The target is an HTH tetR-type domain-containing protein.

Target sequence: MARSKEFDETIVLKKAMELFWAQGYEKTSMQELVDHMGIHRRSIYDTFGDKRSLFLASLAEYEKVITNEMETLIHRNESVKSAIGEVFQFILRSSEKYPKGCLSVNAAVELSLLDQEVDQMATNMFHRSEKMFQDLIEQGKVNGEFSRDIDSEQMARFLHNNLIGLRVLIKTNYTQKELESIIRLALSVLD

Starting minibinder sequence: PLEDVLKGMTAKEAYDYIMSAHKKGLYSSDELADLADYAFENLDNGDSEETDKMLLDAYRYFAQ

Computed backbone of the complex, before any changes:
Amino acid sequence: MARSKEFDETIVLKKAMELFWAQGYEKTSMQELVDHMGIHRRSIYDTFGDKRSLFLASLAEYEKVITNEMETLIHRNESVKSAIGEVFQFILRSSEKYPKGCLSVNAAVELSLLDQEVDQMATNMFHRSEKMFQDLIEQGKVNGEFSRDIDSEQMARFLHNNLIGLRVLIKTNYTQKELESIIRLALSVLD
Amino acid sequence: PLEDVLKGMTAKEAYDYIMSAHKKGLYSSDELADLADYAFENLDNGDSEETDKMLLDAYRYFAQ
């Protein structure tokens, strides 16, 4: 007879997040989630709900994880252009710690046409990512790094679009040299 | 052990057995809850979320 298990909800949610990140929503079975999370099947349903609810929770956890990574990178930089550069370089280095690509981009590709709530979550996450770039560009205008004439919202959209492209390309056979070339050109718009 | 009555069954077959056994008065509610929980956690469900939900509902009903 199984009893309620003591577990850290965030730790096991991150394990589910990583499996969905690597395999996608439809390919991932509840049994694979049970095995990977290492908790009783009933605990998954009691804590997170069904597979769809667990996936939505995983998307939310993904954003927390990535936001923390971005905040750390940004706060360690002396200039705003350097901070933006580190955000792009994170794409290249993140495969040492995380599955390749981006869970929110993957969710949009797989599910945005099929699941309105996933679409809304992914869209909101993209807008918050654009806002991050917009705030950085405004900071650079205040600091004197960038011309005050730059349209921060449109520049942020451009940078975010390039970041999304890289989050797809990193999952392919594109070389690091090719990816660095894209990053260099994208960042040159801030010159 | 009580779970031996489910030996060789899939999760779906166990669900059908549990509901039939309930109708026949073969087990207490606590025993039916234990059987449902065992089937839910341990038996092959063919990756069926529907079967998962049926067994979870049965467990919750009998465990009240």
């Amino acid at each position: 007879m199984a009893r309620s298990k003591e577990f850290d909800e965030t730790i096991v949610l991150k394990k589910a997040m990583e499996l969905f990140w690597a395999q996608g929503y439809e390919k991932t079975s509840m049994q694979e989630l049970v095995d990977h999370m290492g908790i009783h099947r009933r605990s998954i349903y009691d804590t997170f709900g069904d597979k769809r609810s667990l996936f939505l929770a995983s998307l939310a956890e993904y954003e927390k994880v990535i936001t923390n990574e971005m905040e750390t990178l940004i706060h360690r930089n002396e200039s705003v252009k350097s901070a933006i550069g580190e955000v792009f370089q994170f794409i290249l280095r993140s495969s040492e710690k995380y599955p390749k690509g981006c869970l929110s981009v993957n969710a949009a590709v797989e599910l945005s046409l099929l699941d309105q709530e996933v679409d809304q979550m992914a869209t909101n996450m993209f807008h918050r990512s654009e806002k991050m770039f917009q705030d950085l560009i405004e900071q650079g205008k205040v600091n004197g790094e960038f011309s005050r004439d730059i349209d921060s919202e449109q520049m942020a959209r451009f940078l975010h679009n390039n970041l999304i492209g890289l989050r797809v390309l990193i999952k392919t056979n594109y070389t690091q040299k090719e990816l660095e070339s894209i990053i260099r050109l994208a960042l040159s718009v801030l010159d | 052990p009580l779970e031996d009555v489910l030996k060789g069954m899939t999760a779906k077959e166990a669900y059908d057995y549990i509901m039939s056994a309930h109708k026949k008065g073969l087990y207490s509610s606590d025993e039916l809850a234990d059987l449902a929980d065992y089937a839910f956690e341990n038996l092959d469900n063919g990756d069926s979320e529907e079967t998962d939900k049926m067994l979870l509902d049965a467990y919750r009903y009998f465990a009240q």

Nothing here is measured at the bench: all structures and effects on binding are computed predictions.

## Round 1: Positions 34 and 40

The binder's aspartate 34 goes to serine and phenylalanine 40 to tryptophan. Asp34 has no steady target contact, while Phe40 rests against target Arg41, Arg42 and Tyr45. Predicted affinity falls sharply relative to the parent sequence, here the starting design. No reliable binding geometry emerges; the larger ring may crowd the site, though neither replacement is tested alone.

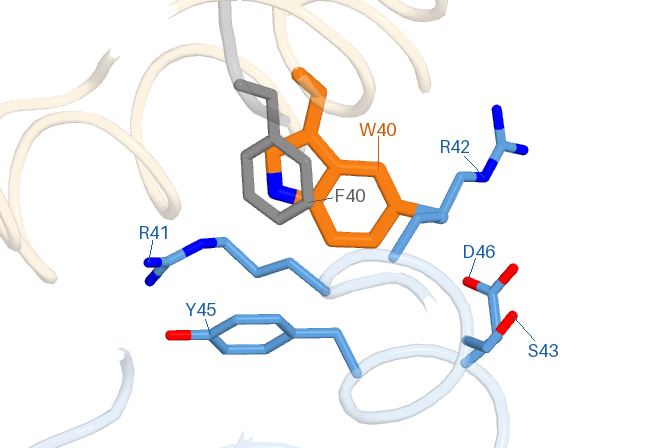
Phenylalanine 40 (gray) to tryptophan (orange), with target residues including Arg41, Arg42 and Tyr45 in blue. Only one of the repeated predictions is pictured each time, with dashes for its possible hydrogen bonds; a bond that most other predictions lack is treated as absent in the text.

## Round 2: Positions 40 and 53

Phenylalanine 40 to tryptophan now comes with lysine 53 to tyrosine. Lys53 forms a salt bridge with target Asp50. The modeled complex is strongly destabilized, and the binder's placement is uncertain. Tryptophan is the common suspect, but removing the lysine's charge could also hurt.

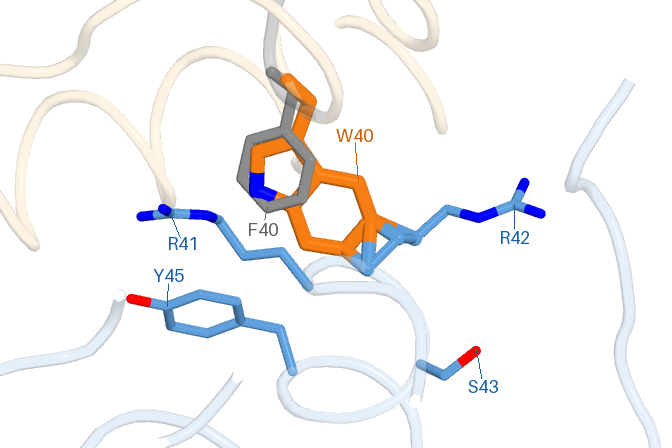
Phenylalanine 40 to tryptophan, beside target Arg41, Arg42, Ser43 and Tyr45.

## Round 3: Positions 56 and 59

Leucine 56 goes to arginine and tyrosine 59 to glutamate. Leu56 touches target Tyr45; Tyr59 has no consistent partner. The variant is expected to grip about as tightly as the parent sequence, which is kept. Arg56 retains the Tyr45 contact and pairs with target Asp46, but sits near the like-charged target Arg42, which Glu59 only grazes. Binder Lys53 and Arg60 lose their salt bridges, so gains and losses plausibly cancel.

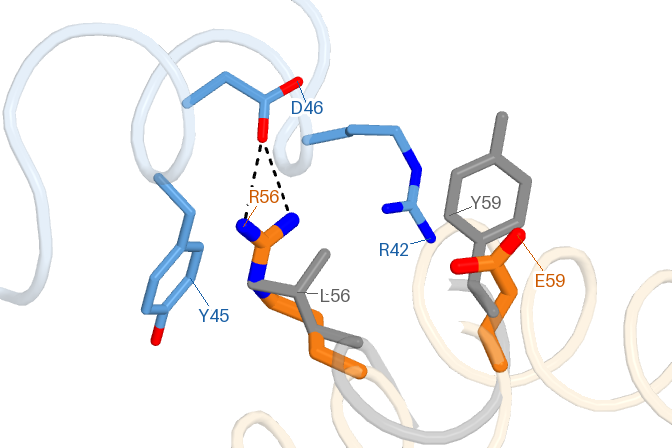
Leucine 56 to arginine and tyrosine 59 to glutamate, with target Arg42, Tyr45 and Asp46.

## Round 4: Position 56

Leucine 56 to glutamate changes that same neighbor of target Tyr45. Predicted binding is far worse than the parent sequence's, with no dependable docking. A carboxylate here probably sacrifices nonpolar contact while repelling target Asp46.

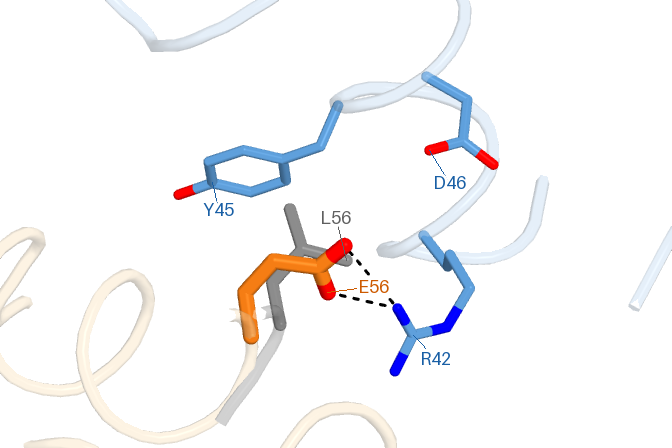
Leucine 56 to glutamate, near target Arg42, Tyr45 and Asp46.

## Round 5: Position 41

Glutamate 41 goes to glutamine. Glu41, in helix 3, hydrogen-bonds to the backbone of target Arg41 and Arg42 and leans on Arg42. Computed affinity stays level, and the parent sequence stands. Gln41 only brushes Arg42, so the contacts do not explain why the change costs so little.

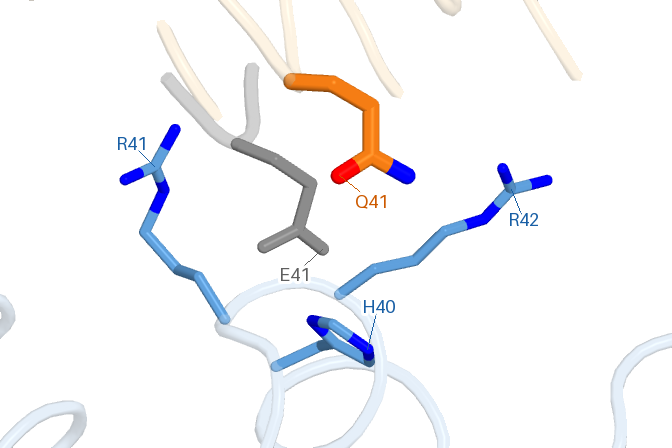
Glutamate 41 to glutamine, with target His40, Arg41 and Arg42.

## Round 6: Position 49

Glutamate 49 goes to tyrosine. Glu49, in helix 4, lies against target Met30 and Lys51, hydrogen-bonds to the Lys51 backbone and sits close to the negatively charged target Asp50. In the model, the complex is destabilized and its geometry becomes uncertain. The glutamate's hydrogen bond and fit may be worth more than any relief of charge repulsion.

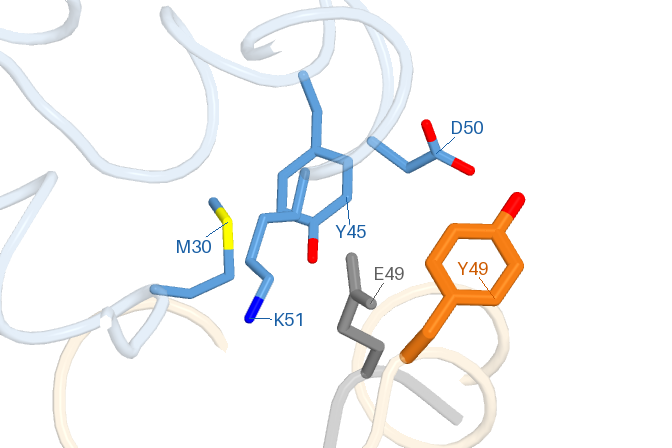
Glutamate 49 to tyrosine, among target Met30, Tyr45, Asp50 and Lys51.

## Round 7: Position 41

Glutamate 41 to tryptophan replaces the group that bonds to the backbone of target Arg41 and Arg42. The binder is predicted to grip far more loosely than the parent sequence and cannot be placed reliably. Since glutamine is tolerated, bulk is a likelier cause than lost charge.

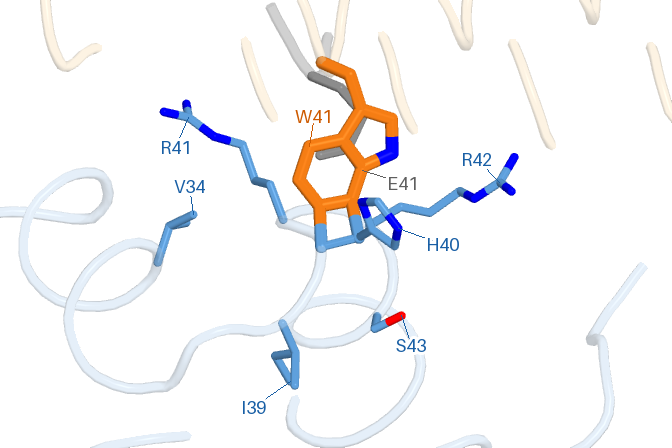
Glutamate 41 to tryptophan, with target residues including His40, Arg41 and Arg42.

## Round 8: Positions 40 and 41

Phenylalanine 40 goes to glutamine and glutamate 41 to serine; both original residues contact target Arg41 and Arg42. Modeled binding is much worse than the parent sequence's, without a trustworthy arrangement. Making one side chain polar and shortening its neighbor may leave too little to hold this patch.

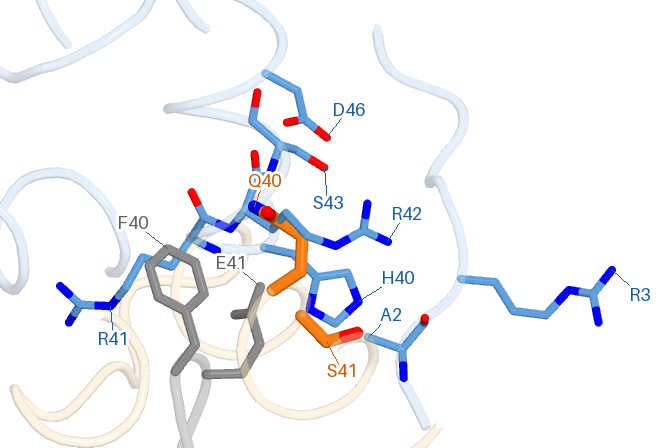
Phenylalanine 40 to glutamine and glutamate 41 to serine, overlaid on the parent's pose near target His40, Arg41 and Arg42.

## Round 9: Position 40

Phenylalanine 40 to leucine replaces the ring lying against target Arg41, Arg42 and Tyr45. Predicted affinity rises sharply, and this variant becomes the parent sequence. Leu40 gives up Tyr45 but stays against both arginines and gains a backbone hydrogen bond with Arg41. A smaller side chain that is still nonpolar probably lets helix 3 seat more snugly.

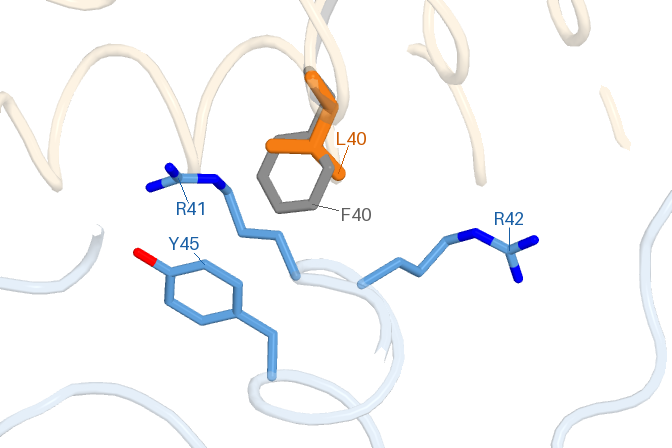
Phenylalanine 40 to leucine, beside target Arg41, Arg42 and Tyr45.

## Round 10: Positions 52 and 56

Aspartate 52 goes to tryptophan and leucine 56 to histidine. Asp52 forms a salt bridge with target Arg41 and a hydrogen bond with target Tyr45; Leu56 now touches target Arg42 as well as Tyr45. The computed complex is greatly destabilized, leaving no credible contacts to inspect. Losing the aspartate's polar bonds is a plausible cause, though histidine may contribute.

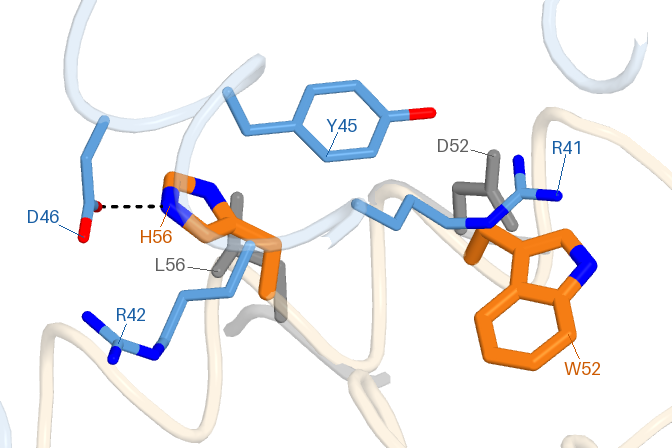
Aspartate 52 to tryptophan and leucine 56 to histidine, with target Arg41, Arg42, Tyr45 and Asp46.

## Round 11: Position 37

Aspartate 37, salt-bridged to target Arg42, goes to proline. The expected grip is far looser than the parent sequence's, and no clear binding mode appears. Proline has neither a charge nor a backbone NH, so it likely both removes the bridge and disturbs helix 3.

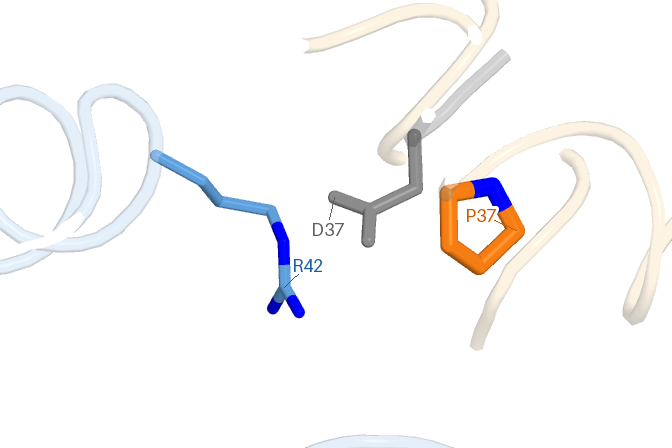
Aspartate 37 to proline, overlaid on the parent's pose beside target Arg42.

## Round 12: Positions 56 and 59

Leucine 56 goes to tryptophan and tyrosine 59 to alanine. In this parent sequence both touch target Arg42, and Leu56 also meets target Tyr45. Predicted binding is far worse. Trp56 keeps Tyr45 and hydrogen-bonds to target Asp46, and binder Glu41 gains a hydrogen bond to target His40. However, neither new residue holds Arg42, and the binder loses Leu40's backbone hydrogen bond and Arg60's salt bridge. The new bonds apparently cannot repay those losses.

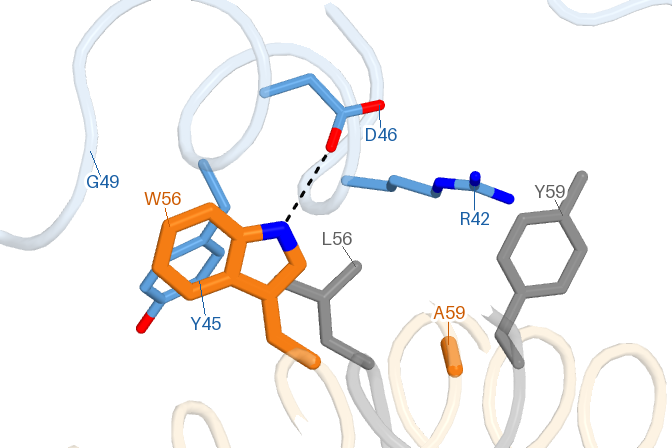
Leucine 56 to tryptophan and tyrosine 59 to alanine, near target Arg42, Tyr45 and Asp46.

## Round 13: Positions 41 and 60

Glutamate 41 goes to tyrosine and arginine 60 to asparagine. Glu41 touches target His40 and bonds to the backbone of target Arg41 and Arg42; Arg60 pairs with target Asp46. Computed affinity drops steeply, and the docking is unresolved. A ring at binder position 41 may fit badly, as in round 7, but removing the arginine could matter too.

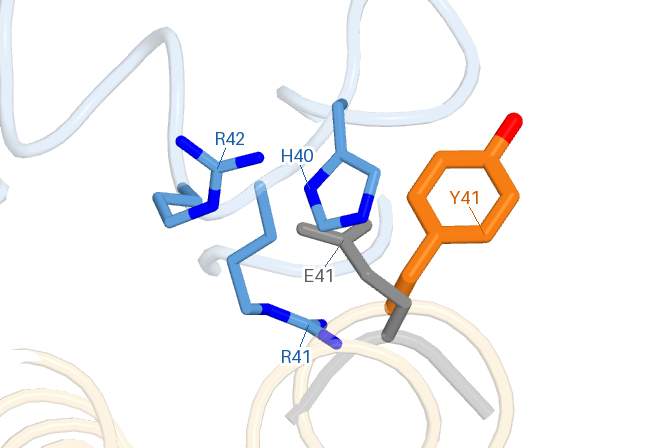
Glutamate 41 to tyrosine, with target His40, Arg41 and Arg42.

## Round 14: Positions 37 and 56

Aspartate 37 goes to glutamine and leucine 56 to valine. Asp37 pairs with target Arg42, while Leu56 contacts that arginine and target Tyr45. The modeled complex is about as stable as before, so the parent sequence stays. Gln37 lies along Arg42 and hydrogen-bonds to it, and Val56 keeps only Tyr45. These conservative replacements seem to preserve enough of each role.

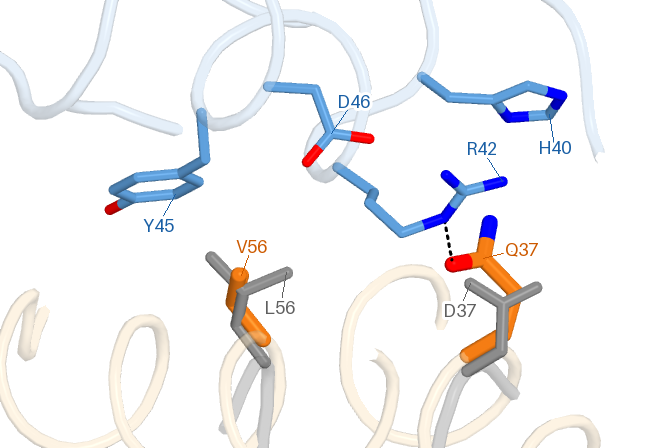
Aspartate 37 to glutamine and leucine 56 to valine, with target His40, Arg42, Tyr45 and Asp46.

## Round 15: Positions 40 and 52

Leucine 40 goes to glutamate and aspartate 52 to tyrosine. Leu40 sits against target Arg41 and Arg42, and Asp52 bonds to target Arg41 and Tyr45. The binder is predicted to hold on far more loosely than the parent sequence, with no settled orientation. Moving the acid from position 52 to 40 probably spoils a nonpolar contact, a well-placed salt bridge, or both.

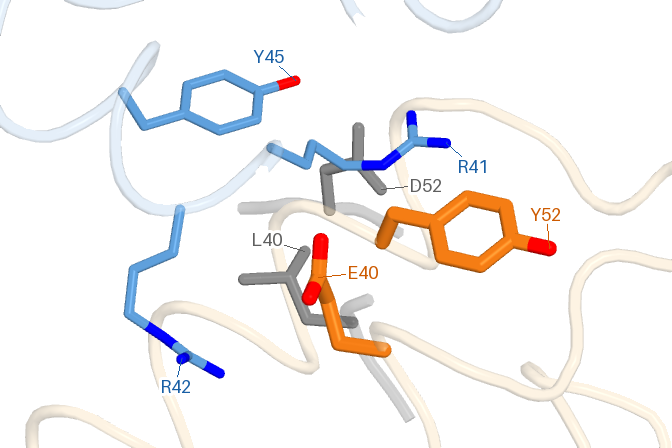
Leucine 40 to glutamate and aspartate 52 to tyrosine, beside target Arg41, Arg42 and Tyr45.

## Round 16: Positions 37 and 51

Aspartate 37 goes to glutamate and threonine 51 to isoleucine. Asp37 bridges to target Arg42; Thr51 makes no lasting target contact. Predicted binding is better than the parent sequence's, and both replacements are kept. Glu37 pairs with target Arg3 as well as Arg42, and binder Glu49 gains a hydrogen bond to target Tyr45. Glutamate's longer reach is an appealing explanation, but Ile51, though it has no steady target contact either, could help indirectly through helix 4.

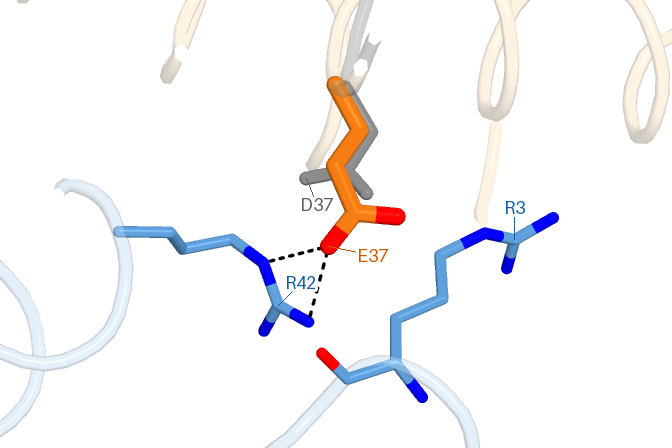
Aspartate 37 to glutamate, with target Arg3 and Arg42.

## What the predictions favor

The best design combines aspartate 37 to glutamate, phenylalanine 40 to leucine and threonine 51 to isoleucine. It is predicted to bind far better than the starting design, through a confidently modeled interface.

Final sequence: PLEDVLKGMTAKEAYDYIMSAHKKGLYSSDELADLAEYALENLDNGDSEEIDKMLLDAYRYFAQ

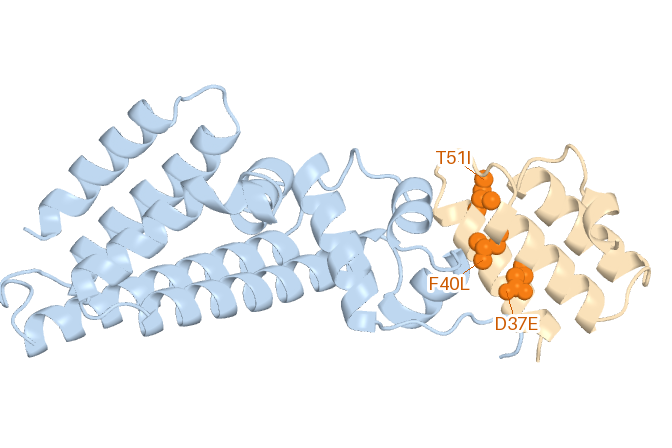
The whole final complex, with the target pale blue, the binder pale orange and the side chains that differ from the start as orange spheres.

The predictions favor a binder whose helices 3 and 4 engage target Arg41, Arg42 and Tyr45 with compact nonpolar side chains, surrounded by matching charges. The clearest preference is leucine over phenylalanine at binder position 40. Binder Leu56 and Tyr59 extend the contact around Arg42, although valine and arginine at 56 are each tolerated alongside another replacement.

The favored design points acids at the target's arginines: Asp34 toward Arg3, Glu37 toward Arg3 and Arg42, and Asp52 toward Arg41. Binder Lys53 and Arg60 answer target Asp50 and Asp46, respectively. Binder Glu41 and Glu49 hydrogen-bond to the target's backbone, with glutamine an acceptable alternative at 41.

Single replacements argue against proline at binder position 37, tryptophan at 41, tyrosine at 49 and glutamate at 56. Large rings at 40, 52 and 56 and polar side chains at 40 also look unfavorable in the models, but that evidence comes mostly from paired replacements and is less certain.